The target is a DUF3347 domain-containing protein from the Bacteroidota/Chlorobiota group. The modelled binding site has two parts: a largely hydrophobic stretch near the N terminus, and a patch made mostly of loops near the C terminus.

Target sequence: MKSISKILMVITVLLSAANSFAQNQNEQHHNQGGTAQAKNIPSQNLSQLHAVFDKYFSIKDALVNADVNIASSNATELATVIKTVDMGELSPKEHTVWMKVMKELSLNTENISKSKDVVKQRRVFALLSKNVYELANASKQKTTMYYQNCPMYNDGKGANWLSKEEAVKNPYYGNKMLTCGNIIETIK

Starting design, an 89-residue minibinder: EKRVTIYLSFPFKGGFMILPFENVKIEDAIEGIEIAIKYLKKQLKRVEEALANGEDELEGVSEQDEKDIKESIKENEKLLKELKKEAAQ

Predicted complex (target, then binder):
């Protein structure tokens, strides 16, 4: 028996009178290569699947913004990364999962890359997310990943995705339901 | 453009979920509420069918869930109407 306190919808509509002005003070400071980086880190056991996860996250972020062309471009890059994975460099656990998912991973990636329709890209992204989730569980990464779920997507069947951030930014609805989601698993 | 802050509360997995829409475009909030209403109506149909078929214990639903979902739909539809009126001003 679930114990449910009746929670009525609390609606506070705060209308902000927006001053219509274009003030763009954008200080783009790309400080990404200006310092010498030590390349010989003794404890670096980063999986080569890191590049797969990075491109996956780039696709996710594009879908959050409903950026069809950016999602397509990042999926093209992910397809290239997938082709460059050296299975001989994968751990035994990673290799087993890679062999299981690589065909679907590649197909789902290609389908996002070729699509000009964000609705289709998002549908396929739900499938891609399942493939990448299996890889994340098999891979030792330095970065914590959060498996997140929105229960409303796909006619109430729900869909999952991975994120590097605890904060929910829904890739299936974007701004229409940006915070629809919760963390269902933390992958360390 | 008009912006709103809204906190939706609706039935979810034996409890309630709060979805914040903080300082968002009123048009995005309207679309989000429409999505939420569509979801709630589908859940209501599933709950009503389970109750009618005597499958409520198997599906983990109750008459209270039906009541809560109906109330949530009603309140979300009222909010949607108010936001659409405000957006038209």
């Amino acid at each position: 028996m679930k114990s449910i306190s009746k929670i009525l919808m609390v609606i506070t509509v705060l209308l902000s009178a927006a001053n219509s002005f274009a003030q763009n003070q954008n200080e783009q400071h790309h400080n990404q290569g200006g310092t010498a980086q030590a390349k010989n880190i003794p404890s670096q056991n980063l999986s080569q699947l890191h590049a797969v996860f990075d491109k996956y996250f780039s696709i996710k972020d594009a879908l959050v913004n409903a950026d069809v062309n950016i999602a397509s471009s990042n999926a093209t890059e992910l397809a290239t990364v997938i082709k460059t994975v050296d299975m001989g460099e994968l751990s035994p656990k990673e290799h087993t999962v890679w062999m299981k998912v690589m065909k679907e991973l590649s197909l789902n990636t290609e389908n996002i890359s070729k699509s000009k329709d964000v609705v289709k890209q998002r549908r396929v992204f739900a499938l891609l997310s399942k493939n990448v989730y299996e890889l994340a569980n098999a891979s030792k990464q330095k970065t914590t990943m959060y498996y997140q779920n929105c229960p409303m997507y796909n006619d109430g069947k729900g869909a999952n995705w991975l994120s590097k951030e605890e904060a929910v930014k829904n890739p299936y609805y974007g701004n229409k339901m940006l915070t629809c989601g919760n963390i269902i698993e933390t992958i360390k | 453009e008009k912006r709103v802050t809204i906190y939706l509360s609706f039935p979810f997995k034996g409890g309630f979920m709060i979805l914040p829409f903080e300082n968002v475009k009123i048009e995005d909030a309207i679309e989000g509420i429409e999505i939420a209403i569509k979801y709630l109506k589908k859940q209501l149909k599933r709950v009503e069918e389970a109750l009618a078929n005597g499958e409520d214990e198997l599906e983990g639903v109750s008459e209270q869930d039906e009541k809560d979902i109906k109330e949530s739909i009603k309140e979300n539809e009222k909010l949607l109407k108010e936001l659409k009126k405000e957006a038209a001003q």

Every structure and outcome here is computed, so each verdict reflects a predicted interface and not a laboratory measurement. Each mutant is made from the current lead, the best design up to that point, and is compared with it.

## Mutant 1: position 21

Is F to W at position 21 harmful or helpful? Harmful, the prediction suggests. The binder's F21, on strand 2, rests against target M177, and the larger tryptophan does too. However, the binder shifts: its F10 reaches target M9, while its L19 loses target M177. In this setting, fitting the bigger ring may cost a neighbor its packing. The starting design remains the current lead.

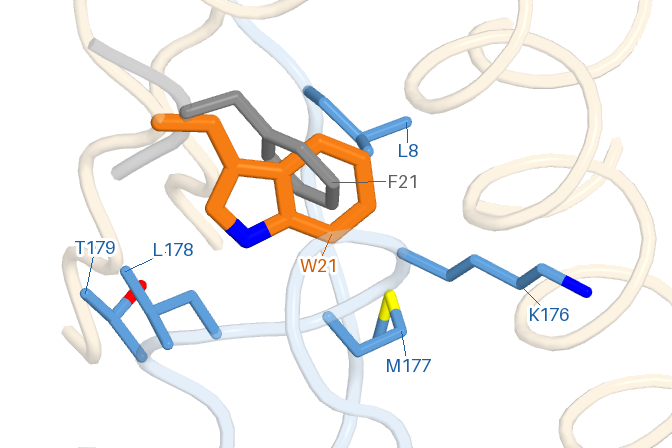
F to W at position 21, with the old binder laid onto the new pose, the old side chain gray, the new one orange, and target residues including K176, M177 and T179 blue. Here and below, any dashes link polar atoms that lie close in one sampled model; a bond that most other predictions lack is treated as absent in the text.

## Mutant 2: position 46

Does R to P at position 46 leave binding unchanged? Yes, predicted binding is about the same. This position on helix 1 has no stable contact with the target as either residue. Proline often disturbs a helix, but any disturbance here seems to matter little to the interface. The mutation is not kept.

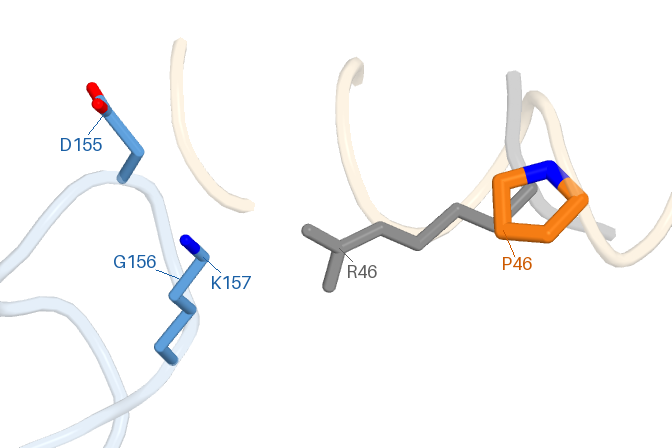
R to P at position 46, shown with target D155, G156 and K157.

## Mutant 3: positions 9 and 79

Tighter or looser binding after S to V at position 9 and L to I at position 79? Neither, really, as modelled. On strand 1, S9 grazes target L8 and V10, and valine only grazes target M9. On helix 3, isoleucine keeps leucine's contact with target I11 and adds target M9. The extra hydrophobic contact brings no clear benefit, and neither mutation is kept.

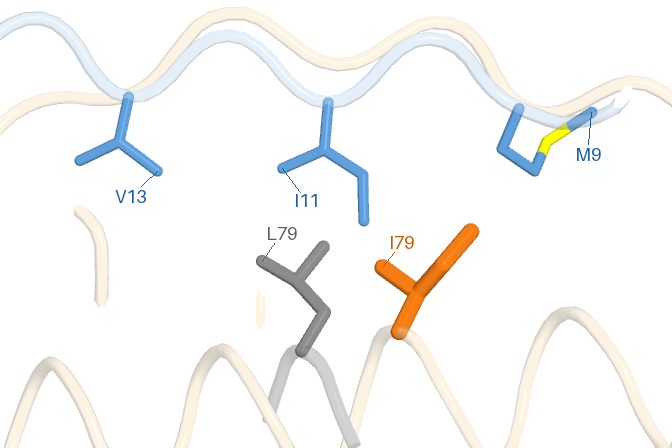
L to I at position 79, shown with target M9, I11 and V13.

## Mutant 4: positions 5 and 32

Is T to I at position 5, together with G to L at position 32, harmful or helpful? Very harmful, by the prediction. In the current lead, T5 on strand 1 brushes target T12, and G32 on helix 1 brushes target K176 and M177. The mutant cannot be placed reliably on the target, so there are no new contacts to read. Leucine may crowd a spot where only a small residue fits, but neither mutation is tested alone. Both are dropped.

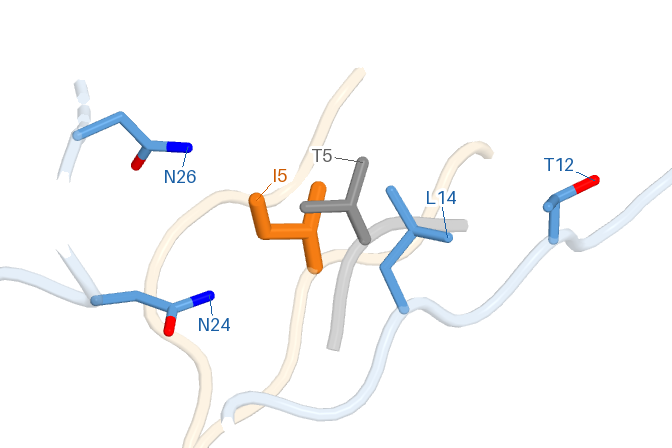
T to I at position 5, shown with target T12, L14, N24 and N26.

## Mutant 5: position 19

Does L to G at position 19 leave binding unchanged? No, predicted binding goes down. L19, on strand 2, lies against target M177 and C180, whose sulfur-containing side chains suit a hydrophobic partner. Glycine gives up this packing and makes a backbone hydrogen bond to target T179.

The binder also moves, so that its P20 loses target T179 and its F12 trades target P151 for I4. New contacts from binder G15 and F16, to target N182 and P151 respectively, apparently do not compensate. The current lead keeps its leucine.

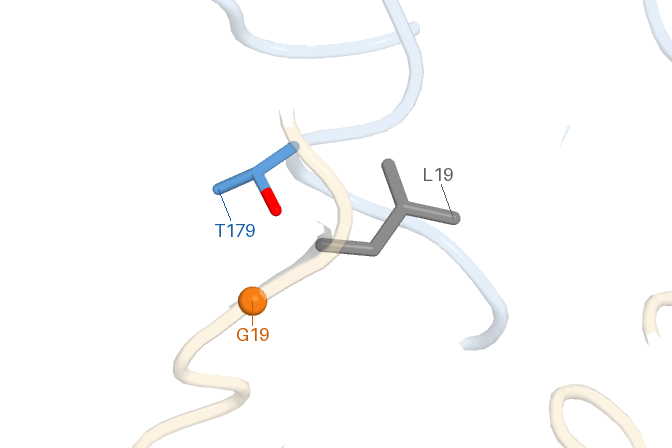
L to G at position 19, shown with target T179 and the old binder laid onto the new pose.

## Mutant 6: position 21

Tighter or looser binding after F to L at position 21? Looser, as computed. Leucine meets target M177 just as phenylalanine does, although the pose changes. The contacts alone do not explain the loss. Since both a larger and a smaller side chain do worse in the starting design, exact shape may matter here more than hydrophobicity. The mutation is dropped.

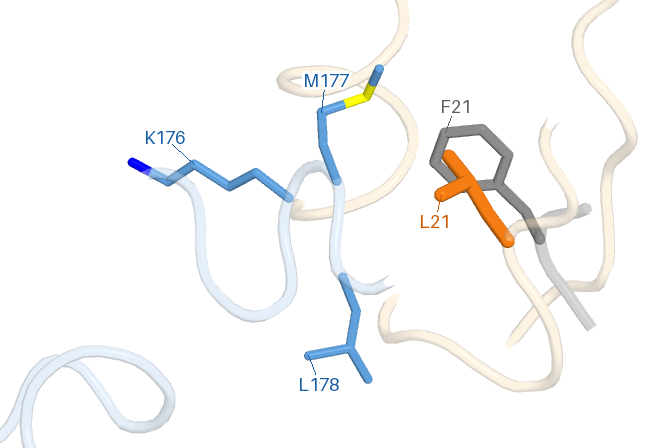
F to L at position 21, shown with target K176, M177 and L178.

## Mutant 7: position 18

Is I to P at position 18 harmful or helpful? Helpful, the prediction suggests. I18, on strand 2, has no lasting contact with the target, and proline only skims target T179. The larger changes lie elsewhere: the binder resettles, bringing its M17 against target G181, its A36 against target M152 and its Y39 against target P151. Proline restricts the backbone, which may favor a strand shape that fits these loops. This mutant becomes the current lead.

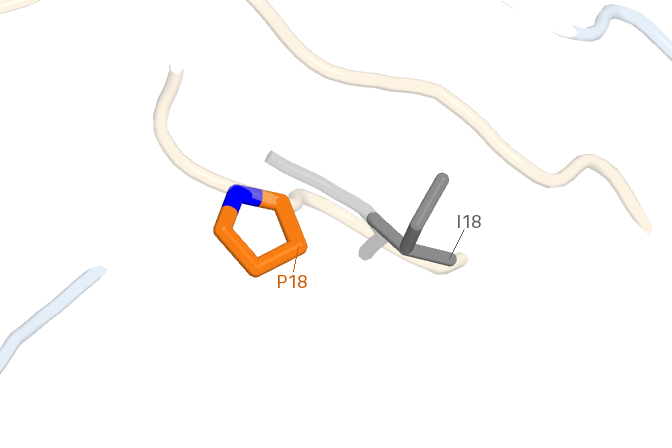
I to P at position 18, with no target residue near enough to be drawn.

## Mutant 8: position 8

Does L to Q at position 8 leave binding unchanged? No, predicted binding goes up. The leucine on strand 1 makes no consistent target contact, whereas glutamine lies against target I7. Binder E1 also gains a backbone hydrogen bond with target L14, binder F16 reaches target S3, and binder L79 reaches target I7. Glutamine can pack through its methylene groups while leaving its amide exposed to water, which may help strand 1 align with the target's N-terminal strand. This mutant, carrying Q8 and P18, becomes the current lead.

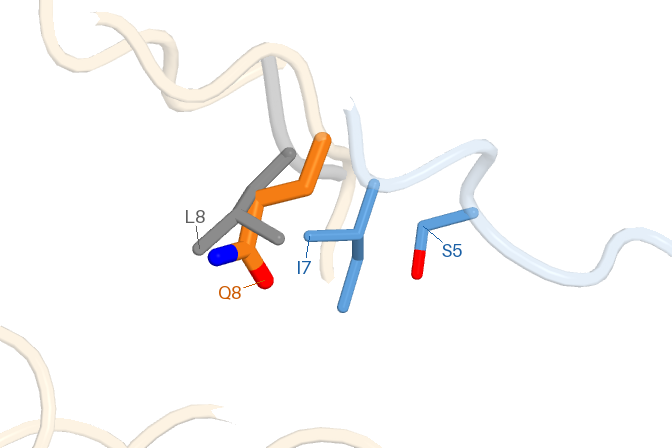
L to Q at position 8, shown with target S5 and I7 and the old binder laid onto the new pose.

## Mutant 9: position 20

Tighter or looser binding after P to T at position 20? Neither, really, in the prediction. P20, on strand 2, both presses against target T179 and makes a backbone hydrogen bond to it. Threonine keeps the bond and loses the packing, while binder M17 picks up target N182. The proline ring therefore looks dispensable, but the mutation is not kept.

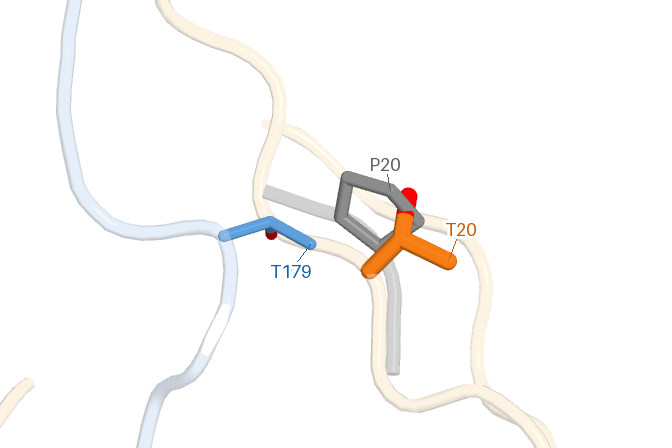
P to T at position 20, shown with target T179.

## Mutant 10: positions 20 and 21

Is P to V at position 20, together with F to W at position 21, harmful or helpful? Helpful, as modelled. Valine keeps the backbone hydrogen bond to target T179 without proline's packing. F21 has only glancing contact with target K176 and M177 in the current lead, but tryptophan sits against both and hydrogen-bonds to the backbone of K176. Its ring has an NH donor that phenylalanine lacks. Elsewhere, binder F12 gains target N182 and binder P18 gains a backbone hydrogen bond to target T179, while binder Y7 and F16 lose their packing with target L8 and S3, respectively.

The same tryptophan does worse in mutant 1, so context seems to matter. Replacing the adjacent proline, or having Q8 and P18 in place, may let the ring settle differently, but neither new mutation can be credited alone. Both join the current lead.

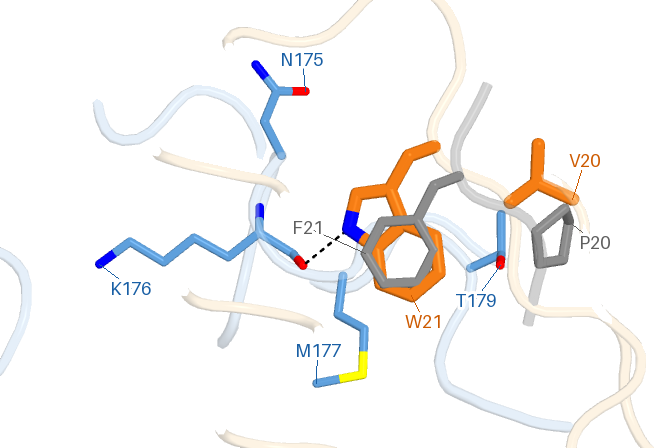
P to V at position 20 and F to W at position 21, shown with target N175, K176, M177 and T179.

## Mutant 11: position 28

Does D to E at position 28 leave binding unchanged? Yes, essentially unchanged in the prediction. D28, on helix 1, sits against target N175 and K176, and the longer glutamate touches them only lightly. Both keep a negative charge near the lysine, which may be why the swap is tolerated. D28 stays.

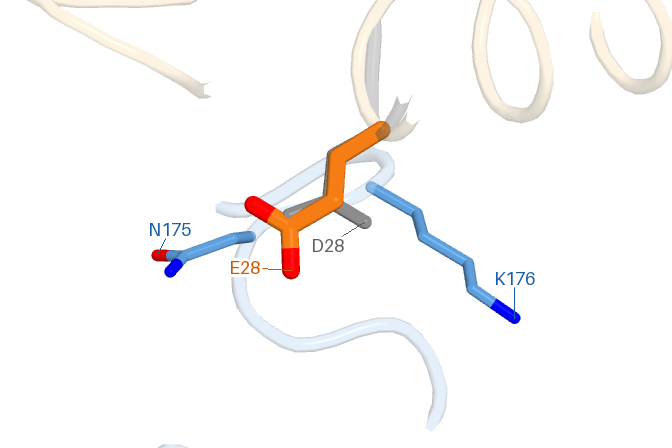
D to E at position 28, shown with target N175 and K176.

## Mutant 12: positions 16 and 82

Tighter or looser binding after F to E at position 16 and E to W at position 82? Neither, really, as computed. On strand 2, glutamate loses phenylalanine's contact with target I4. On helix 3, tryptophan replaces a faint contact with target M9 by packing against target I11. Binder V4 loses that same I11, and binder E1 and R3 lose their backbone pairing with target L14 and T12. The gain and losses may offset each other, and neither mutation is kept.

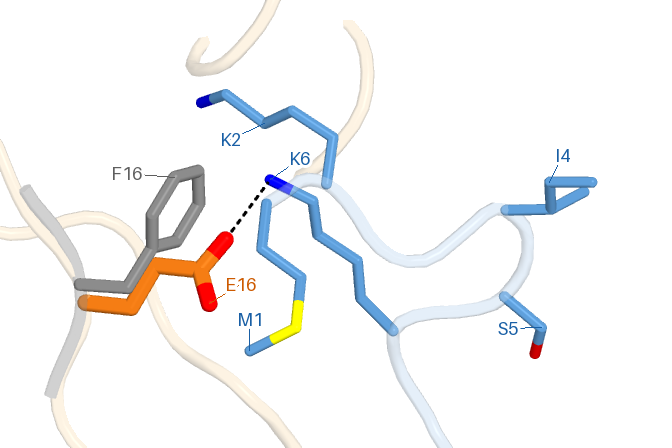
F to E at position 16, shown with target residues including I4, S5 and K6.

## Mutant 13: positions 8 and 12

Is Q to N at position 8, together with F to Y at position 12, harmful or helpful? Neither, the prediction suggests. Both positions are on strand 1. The shorter amide still reaches target I7, and tyrosine keeps target P151 but loses N182. Binder Y7 regains its packing with target L8, while binder P18 loses its hydrogen bond to target T179. These conservative swaps seem to preserve the chemistry that matters, and the current lead stands.

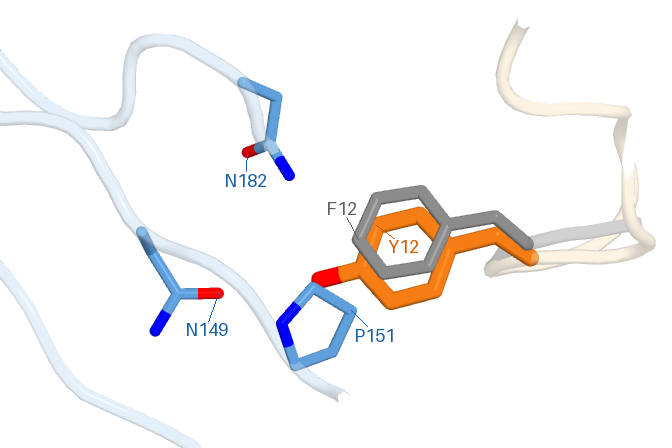
F to Y at position 12, shown with target N149, P151 and N182.

## Mutant 14: positions 6 and 71

Do I to L at position 6 and E to Q at position 71 leave binding unchanged? Yes, modelled binding is much the same. On strand 1, leucine takes over isoleucine's hydrophobic contact with target M9. On helix 3, glutamine loses a marginal contact with target S3. Binder K2 and F10 part from target V13 and M152, and binder Y7 loses its backbone pairing with target L8. The contacts do not explain why these losses cost so little. Neither mutation is kept.

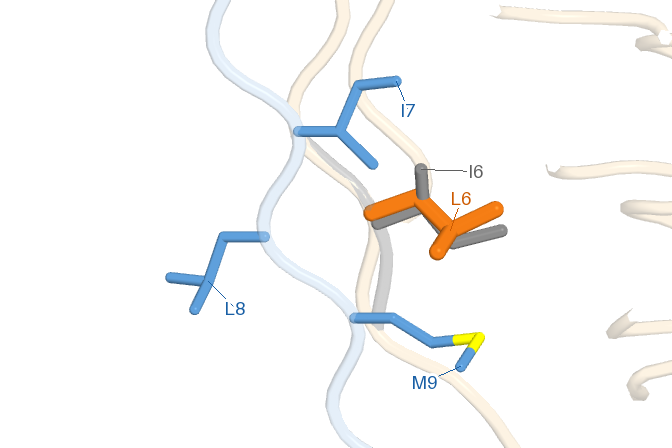
I to L at position 6, shown with target I7, L8 and M9.

## Mutant 15: position 86

Tighter or looser binding after E to S at position 86? Neither, really, by the prediction. E86, on helix 3, leans on target I11, which the shorter serine hardly reaches. A charged side chain against a hydrophobic one probably contributes little to begin with. The current lead is unchanged.

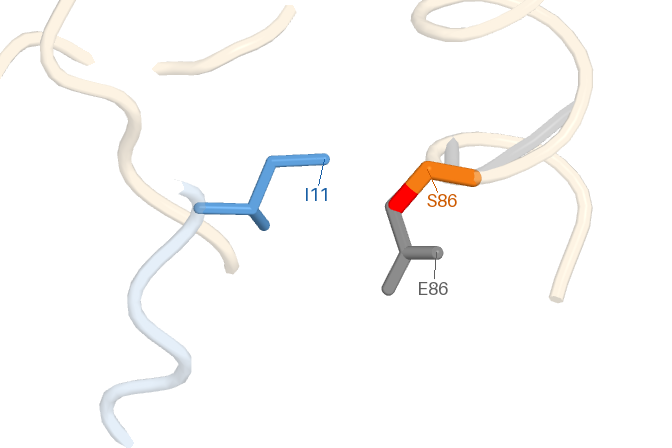
E to S at position 86, shown with target I11.

## Mutant 16: positions 5 and 12

Is T to S at position 5, together with F to Y at position 12, harmful or helpful? Neither, as modelled. Serine keeps threonine's backbone pairing with target V10, a bond that does not involve the side chain. Tyrosine meets target P151 and N182 as phenylalanine does, and binder Y7 gains packing with target L8. The added hydroxyl at position 12 appears to matter little, and neither mutation is kept.

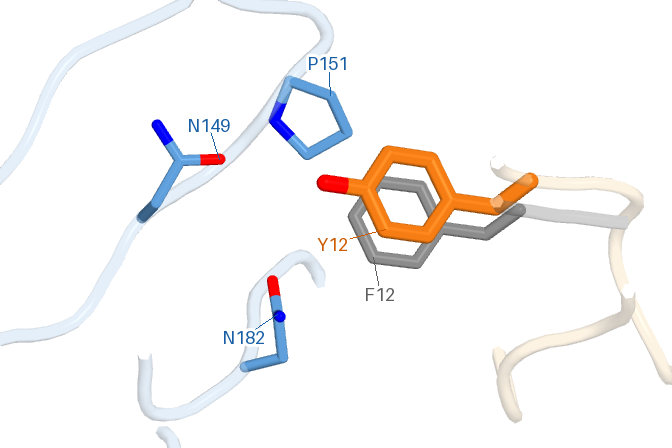
F to Y at position 12, shown with target N149, P151 and N182.

## The best design and what the target wants

Mutant 10 is the best design overall, with a confidently modelled interface and far better predicted binding than the start. It carries L to Q at position 8, I to P at position 18, P to V at position 20 and F to W at position 21.

Its sequence: EKRVTIYQSFPFKGGFMPLVWENVKIEDAIEGIEIAIKYLKKQLKRVEEALANGEDELEGVSEQDEKDIKESIKENEKLLKELKKEAAQ

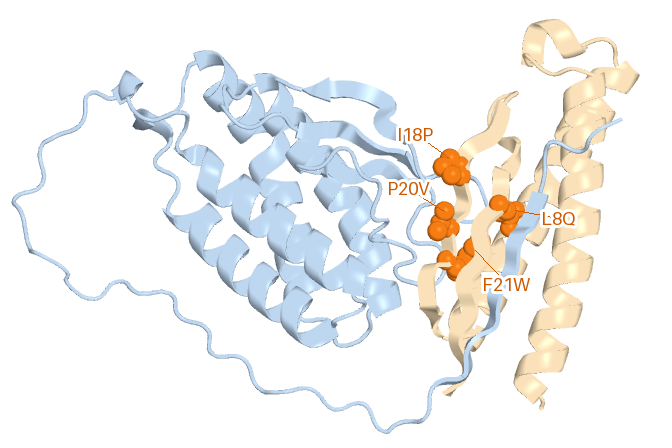
The whole final complex, with the target pale blue, the binder pale orange, and side chains that differ from the start as orange spheres.

The predictions favor a binder that holds both parts of the site. Along the target's N-terminal strand, binder E1, R3, T5 and Y7 pair backbone to backbone with target L14, T12, V10 and L8. Hydrophobic side chains at binder positions 4, 6, 79 and 83 cover target I7, M9 and I11, and an amide is favored over leucine at position 8.

At the C-terminal patch, the favored design has aromatic rings at binder positions 10, 12 and 39 around target P151 and M152, and hydrophobic side chains at 17, 19 and 35 over target P151, Y173, M177 and C180. Binder E31 forms a salt bridge with target K176. Proline is favored at position 18, and tryptophan at 21 in the company of Q8, P18 and V20.

The predictions argue against removing the side chain at position 19, placing leucine or tryptophan at 21 in the otherwise unchanged starting design, and, most strongly, combining isoleucine at 5 with leucine at 32.